# Editing a nanobody against an HPr family phosphocarrier protein

The target was an HPr family phosphocarrier protein from Cupriavidus.

Target sequence: MSSPHGLQGRRATRLTTTASQFECSIQLSSNDCAADAKNVSEVMRLSARAGLRLRIQASGADESVALRVICALLTD

Starting nanobody, numbered sequentially rather than by an antibody scheme: QLQLVESGGGLVQAGGSLRLSCTASGSIGDAGWFRQGPGKEREFVAYIRKSDGRTYYADSVKGRFTISRDNAKNTLYLQMNSLKSEDTAVYYCAADDPESRLLDVWGKGTRVTVSS

Co-folded model of the target and the binder:
């Protein structure tokens, strides 16, 4: 996955707004830090503390579509 | 291997409409459209789930764009209405290959330019 360092400001808001369209739960994680992809404050906090790699986990009825969409937003 | 070819792009005036097509060489799974404007990050546009036809849209295009699919023709469509200059981008279709599992297949893109 791409680096989380670009998840600030408008990019973080775009990610959380997009993630909120899905019914499934979506978690972003890096090293010891994790964030609910639907919570902008958690996403920005993750961006400030994250390592080089970002993992995406989704669980729910629309998890496959959510992973595809969120992954595309993160890879630039 | 599964191949995707986009078409229908072009130059259009603001307020106008375009219909993009994405023709696949075989059956496709969940599929959607993304776009990338000059010097900008890639942006999710719309997605359609194969199992039930549920659609998903970026907020910036809701109410203006409509995604649909024709399984008999292995074709994905994006109807774009009320186009704005900020819709200017290269539009890419992407789809899951049901035989390859876990692989995203992408087309080469079709350019849409919206002039004022």

All structures and binding outcomes described here were computational predictions, and none came from an assay.

1. The first candidate, D30L+R49I+D96W, was expected to weaken the complex relative to the starting design, the initial baseline. It replaced a charged residue with a hydrophobic one in each of the binder's three complementarity-determining regions (CDRs). Neither design could be placed reliably on the target, so no contact explained the difference. The edits were discarded.

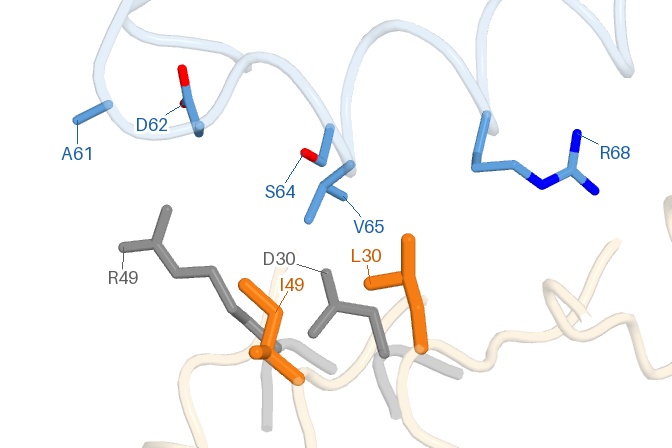
R49I and D30L near target Asp62, Val65 and Arg68, with old side chains in gray, new ones in orange and target residues in blue. Here and below, any dashes link polar atoms that lie close in one sampled model; the text goes by what most predictions agree on, which may be fewer bonds.

2. After R49W+R54M, the modelled interface was plausibly less stable than the baseline's. Two CDR2 arginines gave way to an aromatic ring and a flexible nonpolar chain. The binding geometry remained uncertain, leaving the loss unexplained, and the starting design stayed in place.

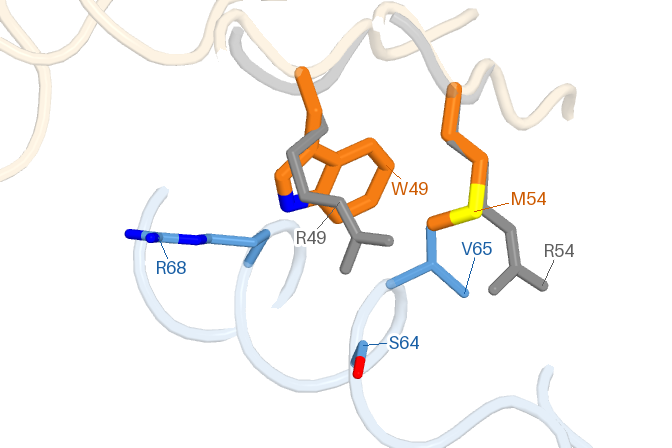
R49W and R54M, with target Ser64, Val65 and Arg68.

3. Candidate L102E gave a predicted gain in affinity. With a carboxylate replacing leucine in CDR3, the nanobody took up a well-defined position on the target for the first time. Glu102 only grazed Arg68, on a target helix. An acid may have suited that positively charged neighborhood, although so slight a contact could not fully explain the gain. L102E became the baseline.

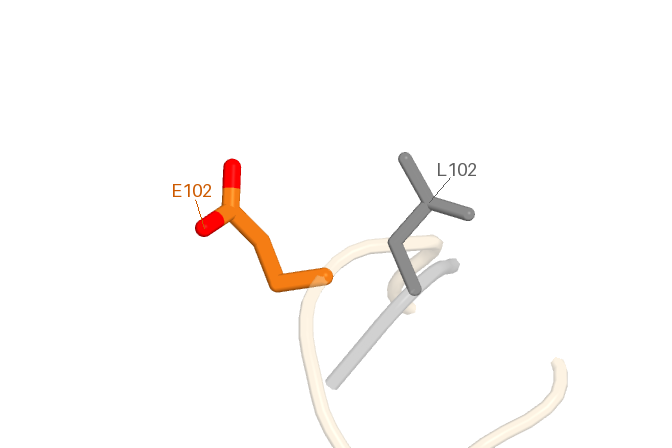
L102E, with the old and new binders superimposed.

4. For D96M, expected binding was on par with the baseline's. In CDR3, Asp96 had both rested against target Arg68 and formed a salt bridge with it. Methionine kept the packing without the charge pair, and binder Arg42 lost a hydrogen bond to the backbone of target Ala72. Nonpolar contact along the arginine side chain may have offset these losses. The baseline was unchanged.

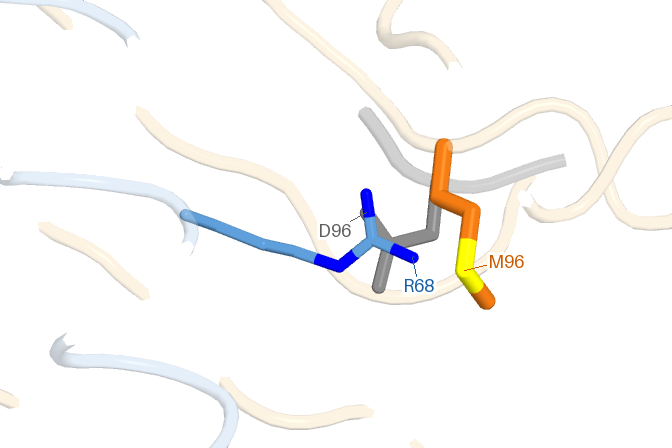
D96M beside target Arg68.

5. Y47K was expected to weaken the complex greatly. Binder Tyr47, at the start of CDR2, had lain across Val65, Arg68 and Val69 on the target helix; with lysine, no reliable binding arrangement emerged. A broad ring probably covered the two valines better than a slender charged chain, which might also have been repelled by Arg68. Tyr47 was retained.

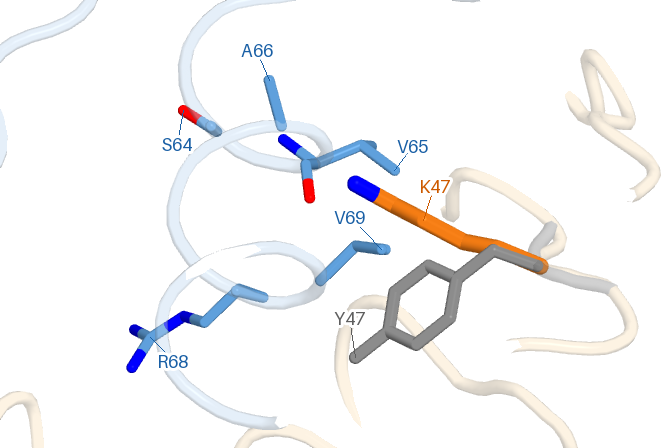
Y47K, superimposed near target Val65, Arg68 and Val69.

6. The modelled interface after R49K+Y56W+D96M was plausibly more stable. In CDR2, Lys49 stayed against target Val65 and hydrogen-bonded to target Ser64, whereas arginine had reached the backbone of target Ala61. Trp56 preserved the tyrosine's contacts with target Phe22, Asp62 and Val65 and added a hydrogen bond to Asp62. Binder Met96 again met target Arg68 without a salt bridge. The larger ring and its new bond may have helped, but no edit could be credited alone. All three entered the baseline.

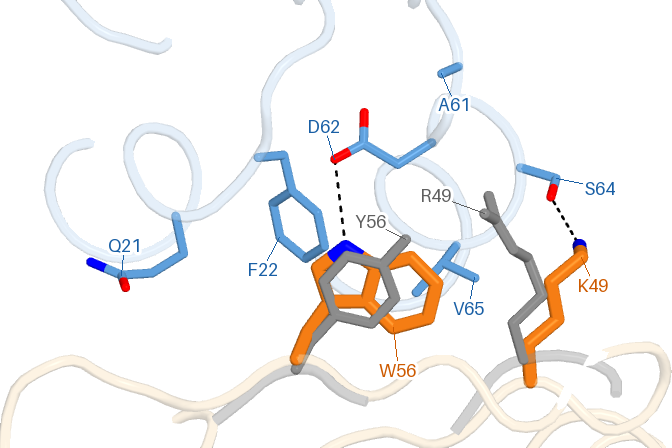
Y56W and R49K, with target Phe22, Asp62, Ser64 and Val65.

7. Candidate W56M gave a large predicted loss of affinity. The binder's tryptophan had spanned target loop residues Phe22 and Asp62 and helical Val65, while hydrogen-bonding to Asp62. With methionine, the nanobody had no well-defined placement. Hydrophobicity alone seemed insufficient here, perhaps because a flexible chain offered neither a flat face nor a hydrogen-bond donor. The edit was dropped.

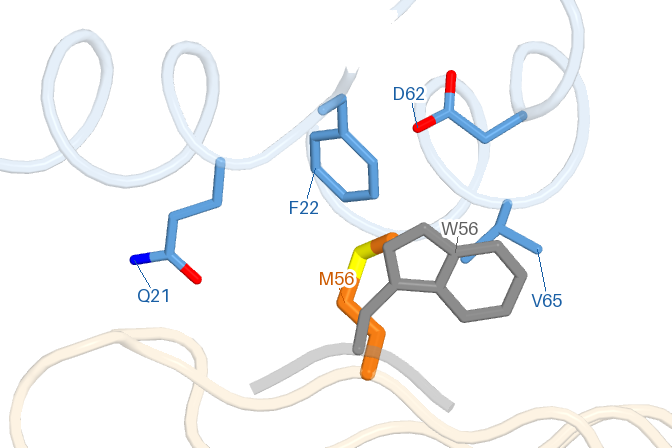
W56M among target Gln21, Phe22, Asp62 and Val65.

8. For Y47F+D104E, binding was expected to be weaker than the baseline's. Binder Phe47 still covered target Val65 and Val69 despite lacking the hydroxyl. In CDR3, Asp104 had formed a salt bridge with target Arg68, but the longer glutamate only brushed that residue and target Ala72. Binder Lys49 also lost its hydrogen bond to target Ser64. The missing polar contacts offered a possible explanation, though the two edits were not tested separately. Neither was kept.

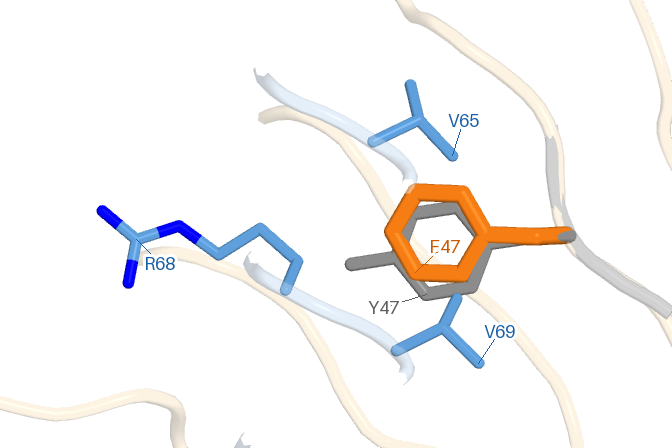
Y47F beside target Val65, Arg68 and Val69.

9. R54I+E102D+D104T was expected to leave the complex about as stable as before. Binder Arg54 and Asp104 had formed salt bridges with target Glu23 and Arg68, respectively, and binder Glu102 a backbone hydrogen bond with Arg68. None of their replacements held a steady contact. Hydrogen bonds from binder Lys49, Trp56 and Asp59 also disappeared, while binder Phe44 gained packing against target Phe22. The contacts did not readily explain the parity, although exposed polar pairs often contribute little because water competes for them. The baseline stood.

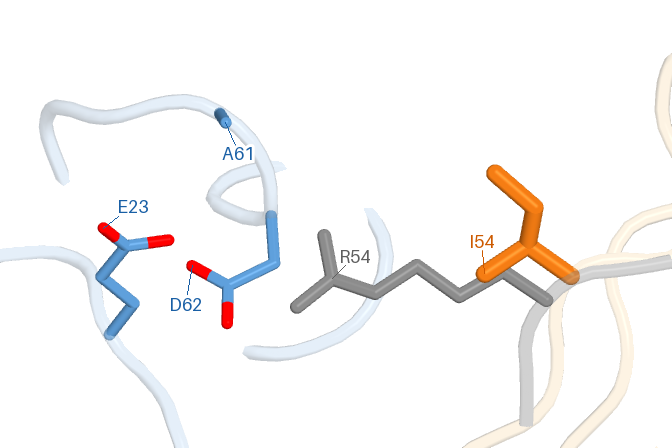
R54I, with target Glu23, Ala61 and Asp62.

10. After D30W, the modelled interface was plausibly far less stable. Asp30, in CDR1, had made only marginal contact with target Val65, yet with tryptophan there the nanobody could no longer be positioned reliably. Either added bulk or loss of the acid might have been responsible; the small original contact did not account for the effect. Asp30 stayed.

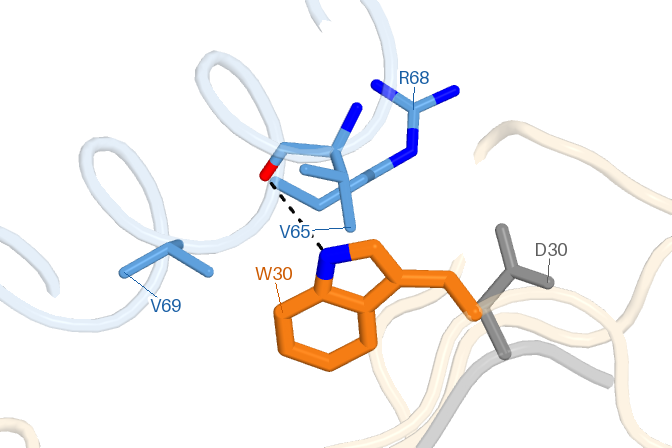
D30W near target Val65, Arg68 and Val69.

11. Candidate W56Y gave a predicted loss of affinity. The restored tyrosine packed only against target Val65, giving up the tryptophan's contacts with target Phe22 and Asp62, including the hydrogen bond. This single reversal suggested that tryptophan had contributed to the gain in candidate 6, and that its greater reach mattered alongside binder Lys49 and Met96. Trp56 remained in the baseline.

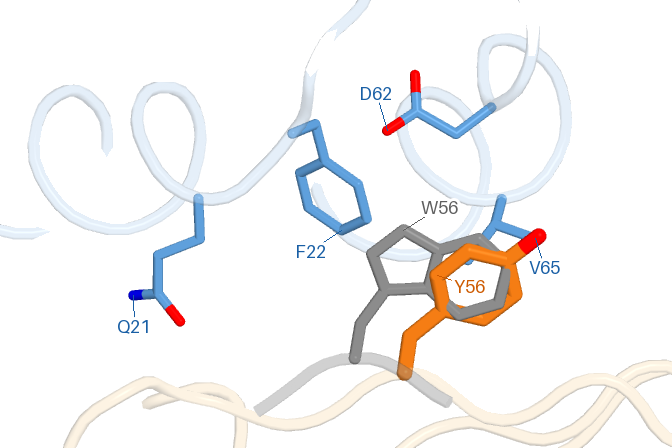
W56Y among target Gln21, Phe22, Asp62 and Val65.

12. For Y47R+M96E, expected binding was far weaker than the baseline's. Binder Tyr47 had covered target Val65 and Val69, and binder Met96 had leaned on target Arg68. With both positions charged, no dependable arrangement was found. The result resembled Y47K and was consistent with a cost for placing charge over the valines, although Glu96 may have contributed. Both edits were discarded.

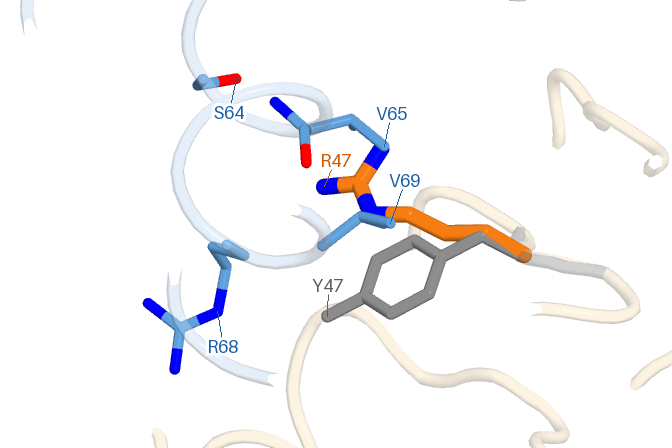
Y47R, superimposed near target Val65, Arg68 and Val69.

13. Y47I+W56G+L103D was expected to weaken the complex. The nanobody settled in a different position, where its Ile47 met target Ser2, Pro4 and Leu52, and its Gly56 lay just within reach of target His5. In CDR3, Leu103 had skimmed target Arg68 and Cys71, whereas Asp103 skimmed target Arg53. Removing both rings that had covered target Val65 probably released the binder from that site, though the three edits could not be disentangled. None was carried forward.

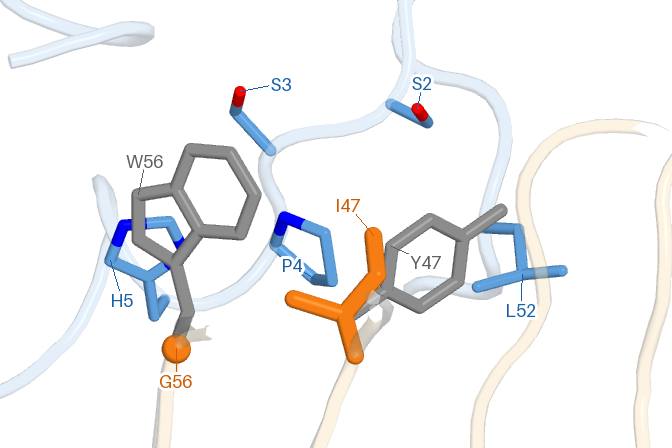
Y47I and W56G, with target Ser2, Pro4, His5 and Leu52.

14. The modelled interface after D30N was plausibly much less stable. Asparagine nearly matched aspartate in size, yet the binder, whose Asp30 had only grazed target Val65, lost its defined placement. Bulk therefore could not explain both this result and D30W. The carboxylate itself seemed to matter, perhaps for CDR1 shape or longer-range attraction to the target. The edit was rejected.

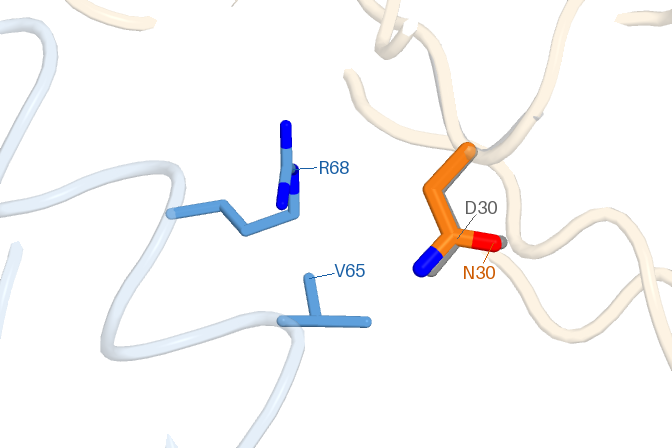
D30N, superimposed near target Val65 and Arg68.

15. Candidate Y47E gave a large predicted loss of affinity. Replacing the ring over target Val65 and Val69 with an acid left the binding geometry unresolved, even with target Arg68 nearby as a possible partner. Both signs of charge had now fared badly at binder position 47, pointing to lost nonpolar packing as the shared cause. Tyr47 was kept.

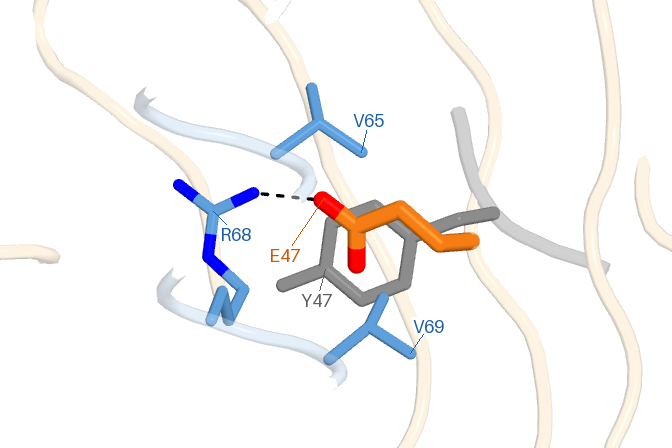
Y47E beside target Val65, Arg68 and Val69.

16. For D30K, binding was expected to be far weaker than the baseline's. Reversing the charge at this CDR1 position, on the fringe of target Val65, again left no trustworthy model of the complex. Aromatic, neutral polar and basic replacements had all proved costly, supporting the inference that the acid was needed despite its scant direct contact. The baseline was unchanged.

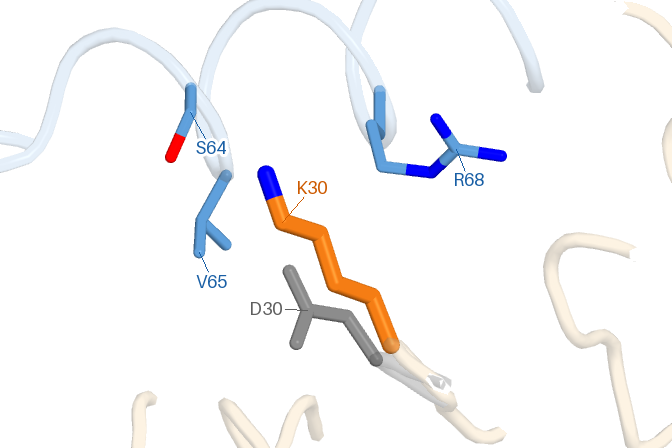
D30K, superimposed near target Ser64, Val65 and Arg68.

17. G29L was expected to strengthen the complex. Neither glycine nor leucine at this CDR1 position touched the target steadily, but neighboring Asp30 gained a salt bridge with target Arg68. Binder Phe44 shifted from target Thr18 to Phe22. Against this, binder Arg101 approached the like-charged target Arg68, binder Phe34 left target Ala72, and binder Lys49 lost its bond to target Ser64. Leucine may have acted indirectly, restricting a flexible loop and repositioning Asp30. G29L joined the baseline.

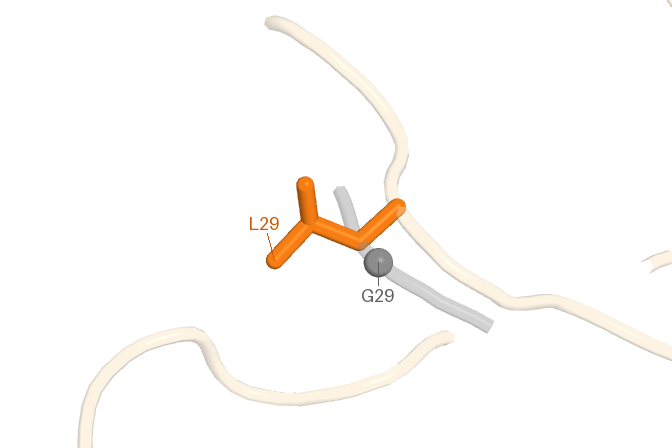
G29L in the binder.

18. After R101S, the modelled interface was plausibly far less stable. Serine at this CDR3 position preserved the backbone hydrogen bond to target Arg68 and removed the close approach of two positive charges. Binder Phe34 and Arg42 gained packing, and binder Asp104 paired with Arg68. However, binder Asp30 lost its salt bridge to that arginine, and binder Leu103 came away from target Ala72. Arg101 may have helped organize the loops, but these mixed changes did not explain the size of the loss. Arg101 was retained.

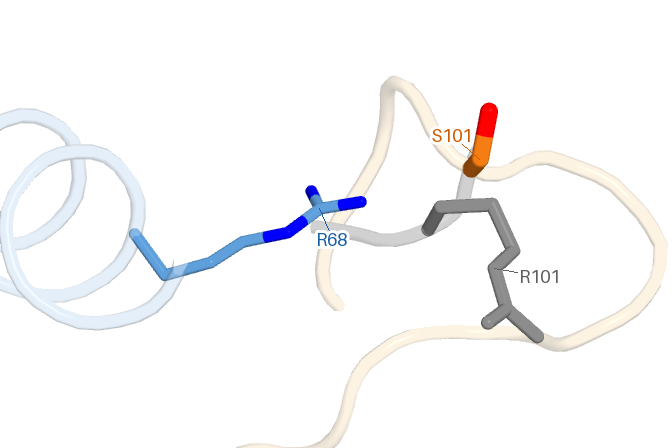
R101S beside target Arg68.

19. Candidate K49L+W56Y gave a predicted gain in affinity. Binder Lys49 had by then only brushed target Ser64 and Val65, whereas leucine packed against Val65, a nonpolar match. Binder Tyr56 kept contact with target Asp62 and Val65 but lacked the tryptophan's hydrogen bond and its contact with target Phe22. Target Arg68 gained packing from binder Tyr47 and a salt bridge from Glu102, while losing its bonds to binder Asp30 and Arg101. Binder Glu41 also stopped packing against target Arg11. Because W56Y alone had been unfavorable earlier, its effect may have been outweighed or altered by Leu49 or the intervening G29L. Both edits were kept.

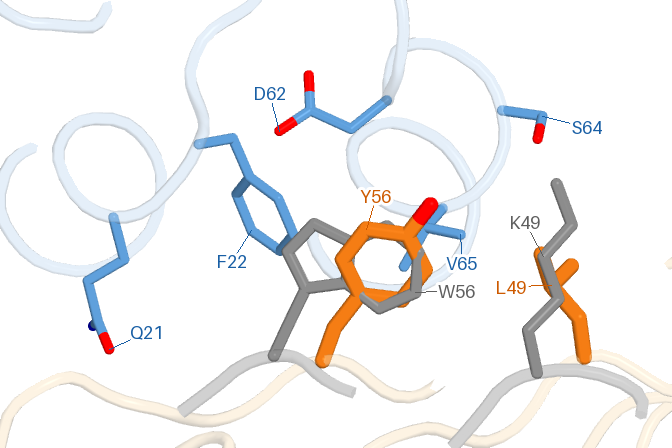
W56Y and K49L, with target Phe22, Asp62, Ser64 and Val65.

Candidate 19 was the best design overall, with a confidently modelled interface and far better predicted binding than the start. Its net edits were G29L+R49L+D96M+L102E, position 56 having returned to tyrosine.

Final sequence: QLQLVESGGGLVQAGGSLRLSCTASGSILDAGWFRQGPGKEREFVAYILKSDGRTYYADSVKGRFTISRDNAKNTLYLQMNSLKSEDTAVYYCAAMDPESRELDVWGKGTRVTVSS

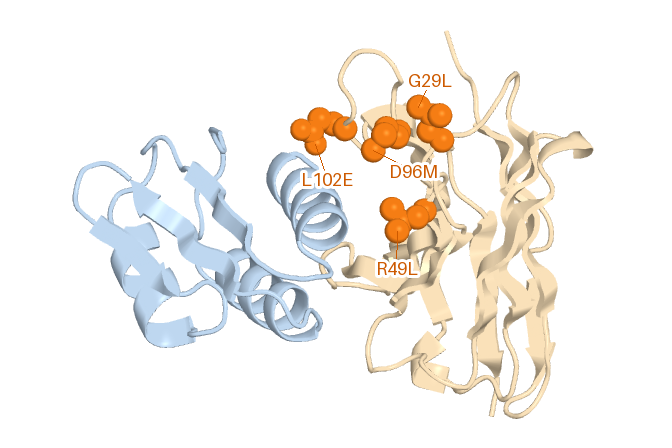
The whole final complex, with the target in pale blue, the binder in pale orange and side chains that differ from the start as orange spheres.

The predictions favored a binder that covered the target's helical face at Val65, Arg68 and Val69 with aromatic and nonpolar side chains. Binder Tyr47 spanned all three, Leu49 met Val65, and an aromatic ring at position 56 linked Val65 to target Asp62, with the choice of tyrosine or tryptophan apparently depending on other edits. Around target Arg68, the favored binder supplied packing from Met96 and an acid at 102. It also kept Asp30 and Arg101 and carried leucine at 29, all of which mattered more than their direct contacts suggested.

Unedited binder residues completed the modelled interface. Phe34, Phe44 and Leu103 together covered target Phe22, Val69, Ala72 and Leu73. Binder Glu41 paired with target Arg11 and Arg14, while binder Arg42 and Asp59 made backbone hydrogen bonds with target Arg14 and Gln21, respectively.

The predictions disfavored a charge at binder position 47, a nonaromatic residue at 56, loss of the acid at 30 and serine in place of Arg101. On the whole, they favored preserving the two rings over target Val65 above preserving every salt bridge around them.